# Reading a nanobody interface with a heat-shock protein

The target was a heat-shock protein from Gammaproteobacteria, or possibly one domain of it.

Target sequence: MHKPYFEPLVIQDQTYCLNHLNPFQLVLPSERARKDLRIHVRFTNHAFTSAYDAAAHDPAYPIIMDHGGRPRSFCELRYTLSHTLPGVISGFTHPATKVHQTAAQRNWAHVTQIETPKGPYYVFFELRRARKEDRHLQDLHLVVESAYPQDPSMPIPQLSGRMAFGLLCSKVYAGEPVSTRR

The starting nanobody (VHH) was: QVQLVESGGGLVQAGGSLRLACIASGRTGSLNVVAWFRQAPGKEREFVAAILWLVGVTYYGESVKGRFTISRDNAKNTVYLQMNRLKPEDTAVYFCAARELGEHPGRRPEDFDFWGQGTQVTVSS

Modelled complex:
Amino acid sequence: MHKPYFEPLVIQDQTYCLNHLNPFQLVLPSERARKDLRIHVRFTNHAFTSAYDAAAHDPAYPIIMDHGGRPRSFCELRYTLSHTLPGVISGFTHPATKVHQTAAQRNWAHVTQIETPKGPYYVFFELRRARKEDRHLQDLHLVVESAYPQDPSMPIPQLSGRMAFGLLCSKVYAGEPVSTRR
Amino acid sequence: QVQLVESGGGLVQAGGSLRLACIASGRTGSLNVVAWFRQAPGKEREFVAAILWLVGVTYYGESVKGRFTISRDNAKNTVYLQMNRLKPEDTAVYFCAARELGEHPGRRPEDFDFWGQGTQVTVSS
């Protein structure tokens, strides 16, 4: 199949394949843009890791560096849930799909229908217009920054208003301001 | 609370096959790990195989890798252990166990919260 974007992890004689997180293209028809928008989807390793805590880290588990050089720990729960992410993201093209703006304004969240004992599974992503050099291949870039169930020991995510994902994509493509305030 | 009931054990000749079933009831939520352990007389419980309920990802103990297959049937709330090319050293009581997912992929008996009563598998020469 395709070359893996993330190399498999081997932990205590078990192999954790990560090829379900290979980048893919999502296609969204947009009347507003008068074309089908091609969206390049990729994932960060926050999709299957949690923050490194030196006091709690089990040395049998690998330390994984993120893009910013910060240490992360493998998380079995997040790894398991991450298998649902391609399907969740592909479902964004459904007209009913809403996404919530976060405080960073370019970062968005989707509260999935996946319930866990710890709470709903959240997906956080950034959406940008493709850079000039990439526009022959795609119109937008979607980066899943993280995904996790609500953790009772962590603050509840701060979400503001919501927007249909299709409208968000059309606005970002057109360079229009995105705002959920009314 | 999860309740686990095993079935499918019995006597089988070496080289043969047997399929165990573990029927789960009660709170059988999607974020559980279901595993098989086995215990031969005079020995400690040994990890055999596990499956992540939600996604069907499987893990195997080294002694059974390539011979045993763990699977699930969502409609029946059942986990199966297909045991092929059985050897006399596979003779044991086989236990179904369950735990919740967490950060750590634990596979020791103490990591599991719920246990079935076990089913005997005897492999004759």

The site combined a helical stretch around Glu76 to His83, strand residues including Gln14 and Tyr16, and loops around Tyr61 and Pro117. Numbering runs sequentially along each chain and follows no antibody scheme. All structures and binding effects here were computed, so they are plausible guesses rather than measurements. Each step altered the template, meaning the best design up to that point.

## Step 1: Val33Leu

The binder's Val33, in CDR1, only grazed the target's Glu76. The leucine variant was predicted to bind more loosely than the template and was dropped. It had no reliable placement on the target, and such a faint original contact does not explain why.

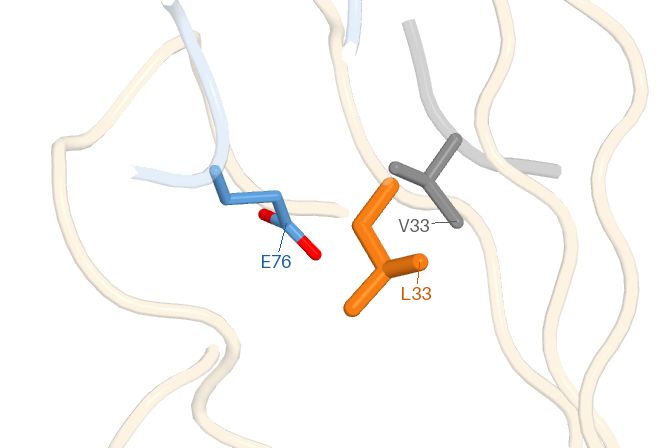
Val33Leu near the target's Glu76, with the old side chain gray, the new one orange and target residues blue. Each close-up shows one of several predicted models, with close polar atoms joined by dashes; the text counts only contacts that most of the models share.

## Step 2: Leu31Phe

Leu31, also in CDR1, rested against the target's Thr116 and Pro117. Taken alone, Leu31Phe was expected to bind more tightly, and it became the template. Phenylalanine kept both contacts and also reached the target's Leu77 and Leu81. The larger ring probably bridged the nonpolar surfaces of loop and helix, covering more of them than leucine could.

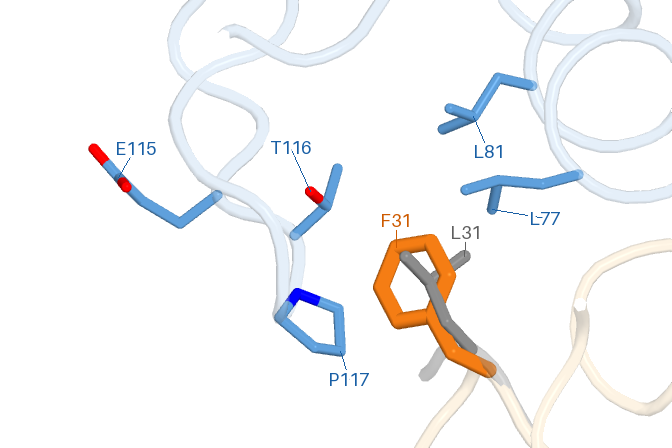
Leu31Phe with the target's Leu77, Leu81, Glu115, Thr116 and Pro117.

## Step 3: Arg107Phe

Arg107, in CDR3, just brushed the target's Gln12. With phenylalanine in place, predicted binding fell sharply, and the template was kept. No dependable complex emerged. Losing a charged, hydrogen-bonding group may have mattered, although the slight contact hardly accounts for the loss.

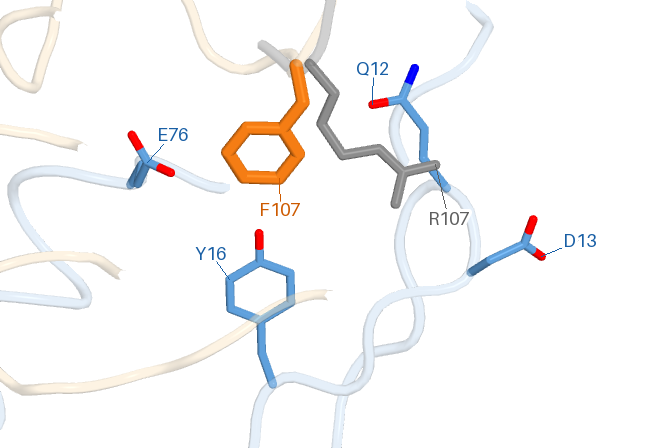
Arg107Phe laid onto the earlier pose, near the target's Gln12, Asp13, Tyr16 and Glu76.

## Step 4: Val57Thr and Glu103Asp

Val57, in CDR2, lay against the target's His83, while Glu103, in CDR3, made a backbone-to-backbone hydrogen bond with the target's Glu76. Modelled binding with the pair worsened greatly, so it was discarded. The binder's position became uncertain. One substitution added polarity and the other shortened an acidic side chain, but this step could not separate their effects.

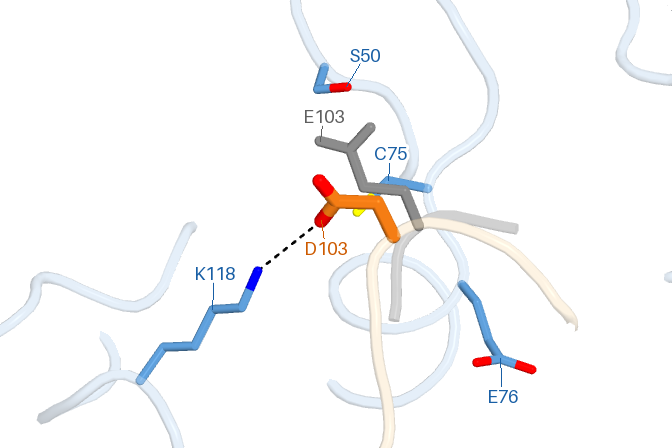
Glu103Asp with the target's Ser50, Cys75, Glu76 and Lys118.

## Step 5: Leu52Pro and Glu103Asp

Leu52, in CDR2, lightly touched the target's Glu76 and Thr80, and Glu103 had its backbone bond to that same Glu76. Carrying both substitutions, the binder was predicted to bind far less readily, and the template stood. No convincing arrangement was found. Proline might have distorted CDR2, though the aspartate could also have contributed.

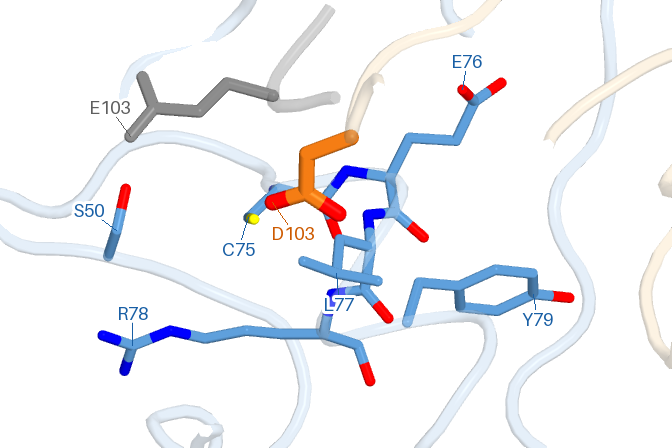
Glu103Asp laid onto the earlier pose, beside the target's Ser50 and Cys75 to Tyr79.

## Step 6: Glu103Gln

This substitution neutralized Glu103, the binder's backbone partner for the target's Glu76, while preserving its length. The variant was likely much looser than the template and was set aside. It lacked a trustworthy pose. Glutamine can make the same backbone bond, so that contact offers no explanation, and the negative charge may have mattered.

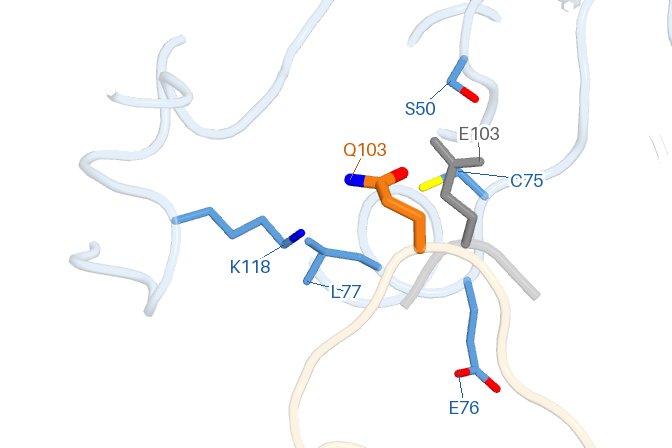
Glu103Gln laid onto the earlier pose, with the target's Ser50, Cys75, Glu76, Leu77 and Lys118.

## Step 7: Glu103Asp and Gly106Arg

In CDR3, Glu103 bonded through its backbone to the target's Glu76, and Gly106 had no lasting target contact. Taken together, the substitutions were predicted to bind far more tightly, and both entered the template.

Asp103 kept the backbone bond, while Arg106 formed a salt bridge with the target's Asp58. The binder's Gly102 gained a backbone hydrogen bond to the target's Glu76. The binder's His104 also picked up packing against His57 and a hydrogen bond to the Asp58 backbone on the target. A long, positive side chain plausibly helped anchor CDR3 to this acidic spot, but neither substitution was tested alone, so the credit belongs to the pair.

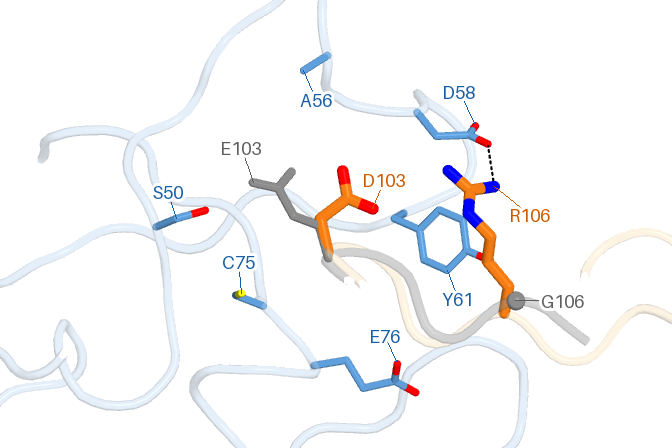
Glu103Asp and Gly106Arg with the target's Ser50, Ala56, Asp58, Tyr61, Cys75 and Glu76.

## Step 8: His104Pro and Arg108Ser

In CDR3, His104 nestled against the target's His57, Asp58 and Tyr61 and hydrogen-bonded to the Asp58 backbone, whereas Arg108 had no consistent partner. With both replaced, computed binding fell steeply, and neither change was kept. The complex was poorly defined. Proline cannot donate histidine's hydrogen bond and restricts the backbone, which suggests a cause without ruling out the serine.

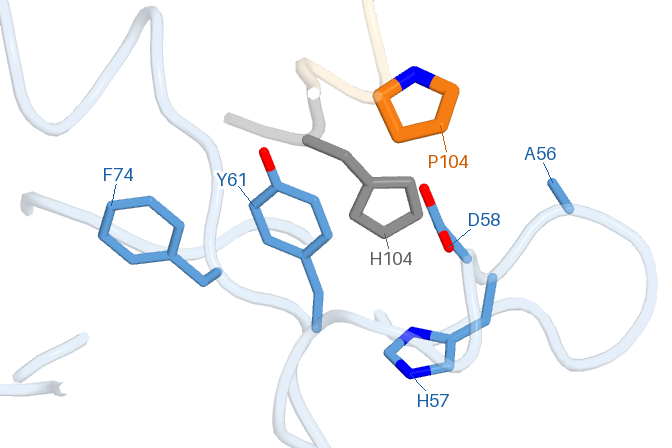
His104Pro with the target's Ala56, His57, Asp58, Tyr61 and Phe74.

## Step 9: Leu52Pro

In the current template, the binder's Leu52 sat against the target's Tyr79 and Thr80. Predicted binding with proline worsened markedly, and leucine stayed. The variant found no reliable position. Proline probably sacrificed helix packing and strained CDR2, which could also account for step 5 without implicating Asp103.

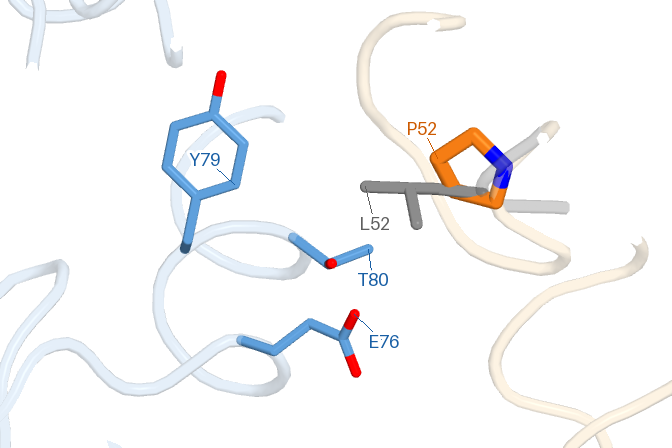
Leu52Pro laid onto the earlier pose, with the target's Glu76, Tyr79 and Thr80.

## Step 10: Val57Thr and Arg108Ser

The binder's Val57 leaned on the target's His83, while its Arg108 made no persistent contact. The double variant was expected to bind much less readily and was rejected. Its placement was again uncertain. Both variants containing Arg108Ser had carried another substitution, so the serine's own effect remained unknown.

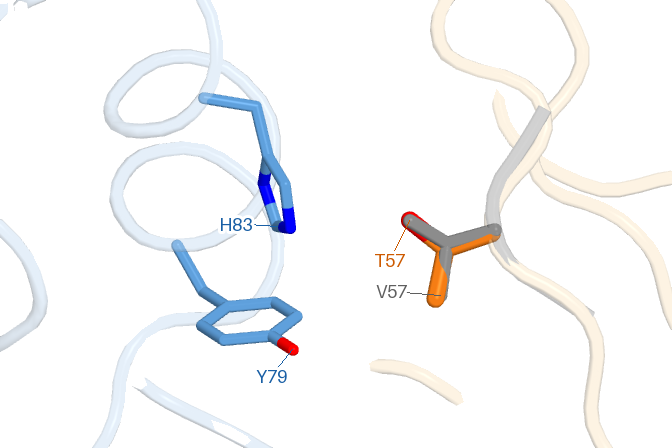
Val57Thr laid onto the earlier pose, near the target's Tyr79 and His83.

## Step 11: Glu100Asp

Glu100, in CDR3, made only glancing contact with the target's Glu76. The aspartate variant was predicted to be far looser than the template, which was retained. No credible complex appeared. The charge was unchanged and the contacts leave the result unexplained, though glutamate's extra length may have supported the loop's shape.

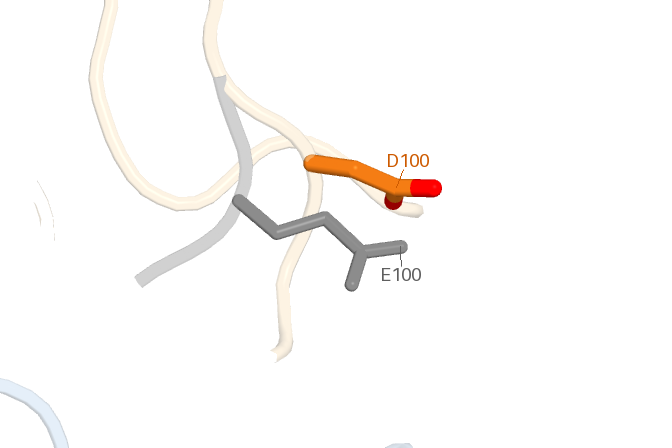
Glu100Asp laid onto the earlier pose, with no target residue close enough to draw.

## Step 12: Tyr59Phe and Arg107Ser

Tyr59, in CDR2, lay against the target's Gln14 and Tyr16. The binder's Arg107 now also contacted that Gln14 and hydrogen-bonded to that Tyr16. Together, the substitutions were expected to bind far less tightly, and both were dropped. The binder had no dependable pose. Removing tyrosine's hydroxyl, arginine's reach and charge, or both may have loosened its hold on the strand.

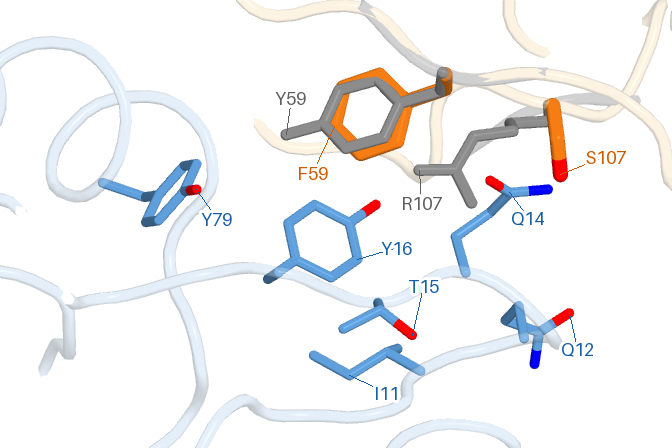
Tyr59Phe and Arg107Ser laid onto the earlier pose, with target residues including Gln14, Tyr16 and Tyr79.

## Step 13: Glu100Asp and Arg107Phe

In CDR3, Glu100 skimmed the target's Glu76, and Arg107 engaged the target's Gln14 and Tyr16. With both substitutions in place, modelled binding fell heavily, leaving the template unchanged. No convincing complex formed. Phenylalanine cannot replace arginine's hydrogen bond, but each substitution had already fared poorly alone, so either might have sufficed.

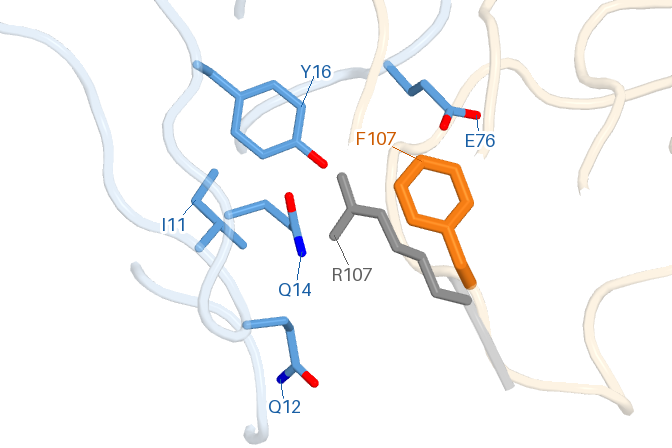
Arg107Phe laid onto the earlier pose, with the target's Ile11, Gln12, Gln14, Tyr16 and Glu76.

## Step 14: Val57Thr

Here the binder's Val57, which touched the target's His83, was changed on its own. Predicted binding worsened severely, and valine was retained. The pose was unreliable. Threonine resembles valine in shape but swaps a methyl group for a hydroxyl, so this contact probably favored a nonpolar surface. That preference could also explain steps 4 and 10.

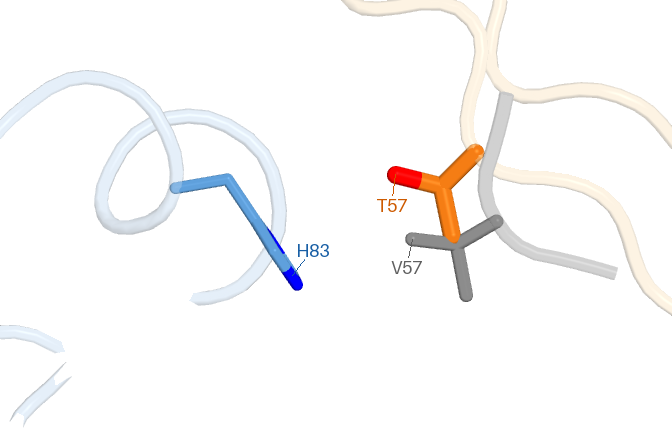
Val57Thr beside the target's His83.

## Step 15: Val55Trp

Val55, in CDR2, fitted against the target's Thr80 and His83. With tryptophan there, the binder was predicted to bind far less readily, and the substitution was discarded. It could not be placed with confidence. The bulky indole ring may have crowded the helix where compact valine had fitted.

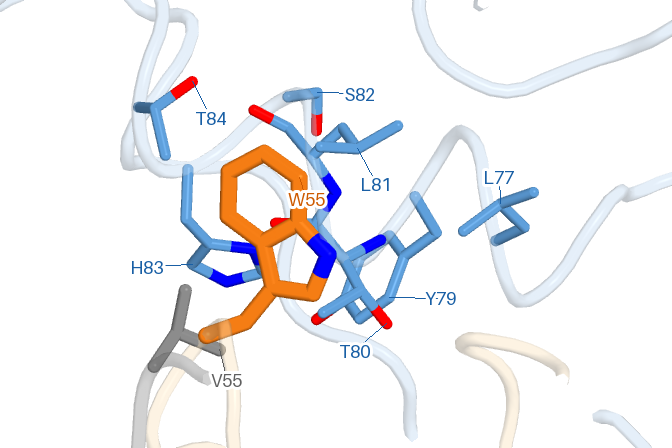
Val55Trp laid onto the earlier pose, with the target's Leu77 and Tyr79 to Thr84.

## What this target wants from a binder

The best design was the template from step 7, carrying Leu31Phe, Glu103Asp and Gly106Arg. Its predicted binding was far better than that of the starting design, and its modelled interface was moderately confident.

Final sequence: QVQLVESGGGLVQAGGSLRLACIASGRTGSFNVVAWFRQAPGKEREFVAAILWLVGVTYYGESVKGRFTISRDNAKNTVYLQMNRLKPEDTAVYFCAARELGDHPRRRPEDFDFWGQGTQVTVSS

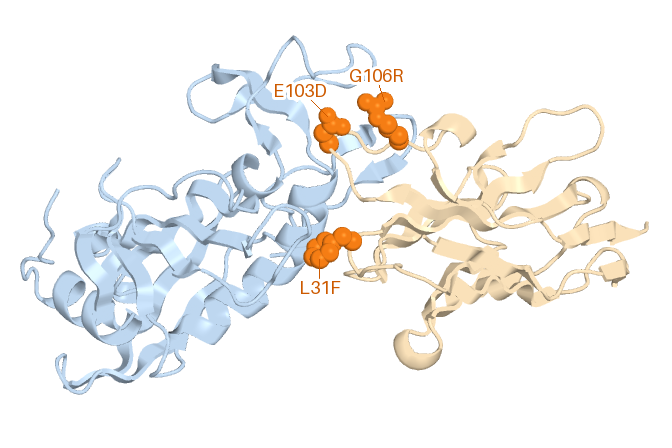
The final complex, with the target pale blue, the binder pale orange and side chains that differ from the start shown as orange spheres.

The predictions favored nonpolar coverage of the target's helix. Phenylalanine at binder position 31 linked the target's Leu77 and Leu81 to its loop at Glu115 to Pro117. The binder's Leu52, Leu54, Val55 and Val57 covered the target's Tyr79, Thr80 and His83, with compact valines preferred at 55 and 57.

In CDR3, the predictions favored Asp103 paired with a positive Arg106 facing the target's Asp58, and His104 alongside as a packing and hydrogen-bonding partner. The binder's Gly102 and Asp103 held the target's Glu76 through backbone bonds, while Tyr59 and Arg107 engaged its Gln14 and Tyr16. The binder's Arg99 salt bridge, Tyr60 backbone bond, and Leu101 and Pro105 packing persisted but were never tested.

The predictions argued against proline at binder position 52, tryptophan at 55, threonine at 57, glutamine at 103 and phenylalanine at 107. Even the conservative Val33Leu and Glu100Asp were disfavored, so having little contact with the target did not make a position safe to change.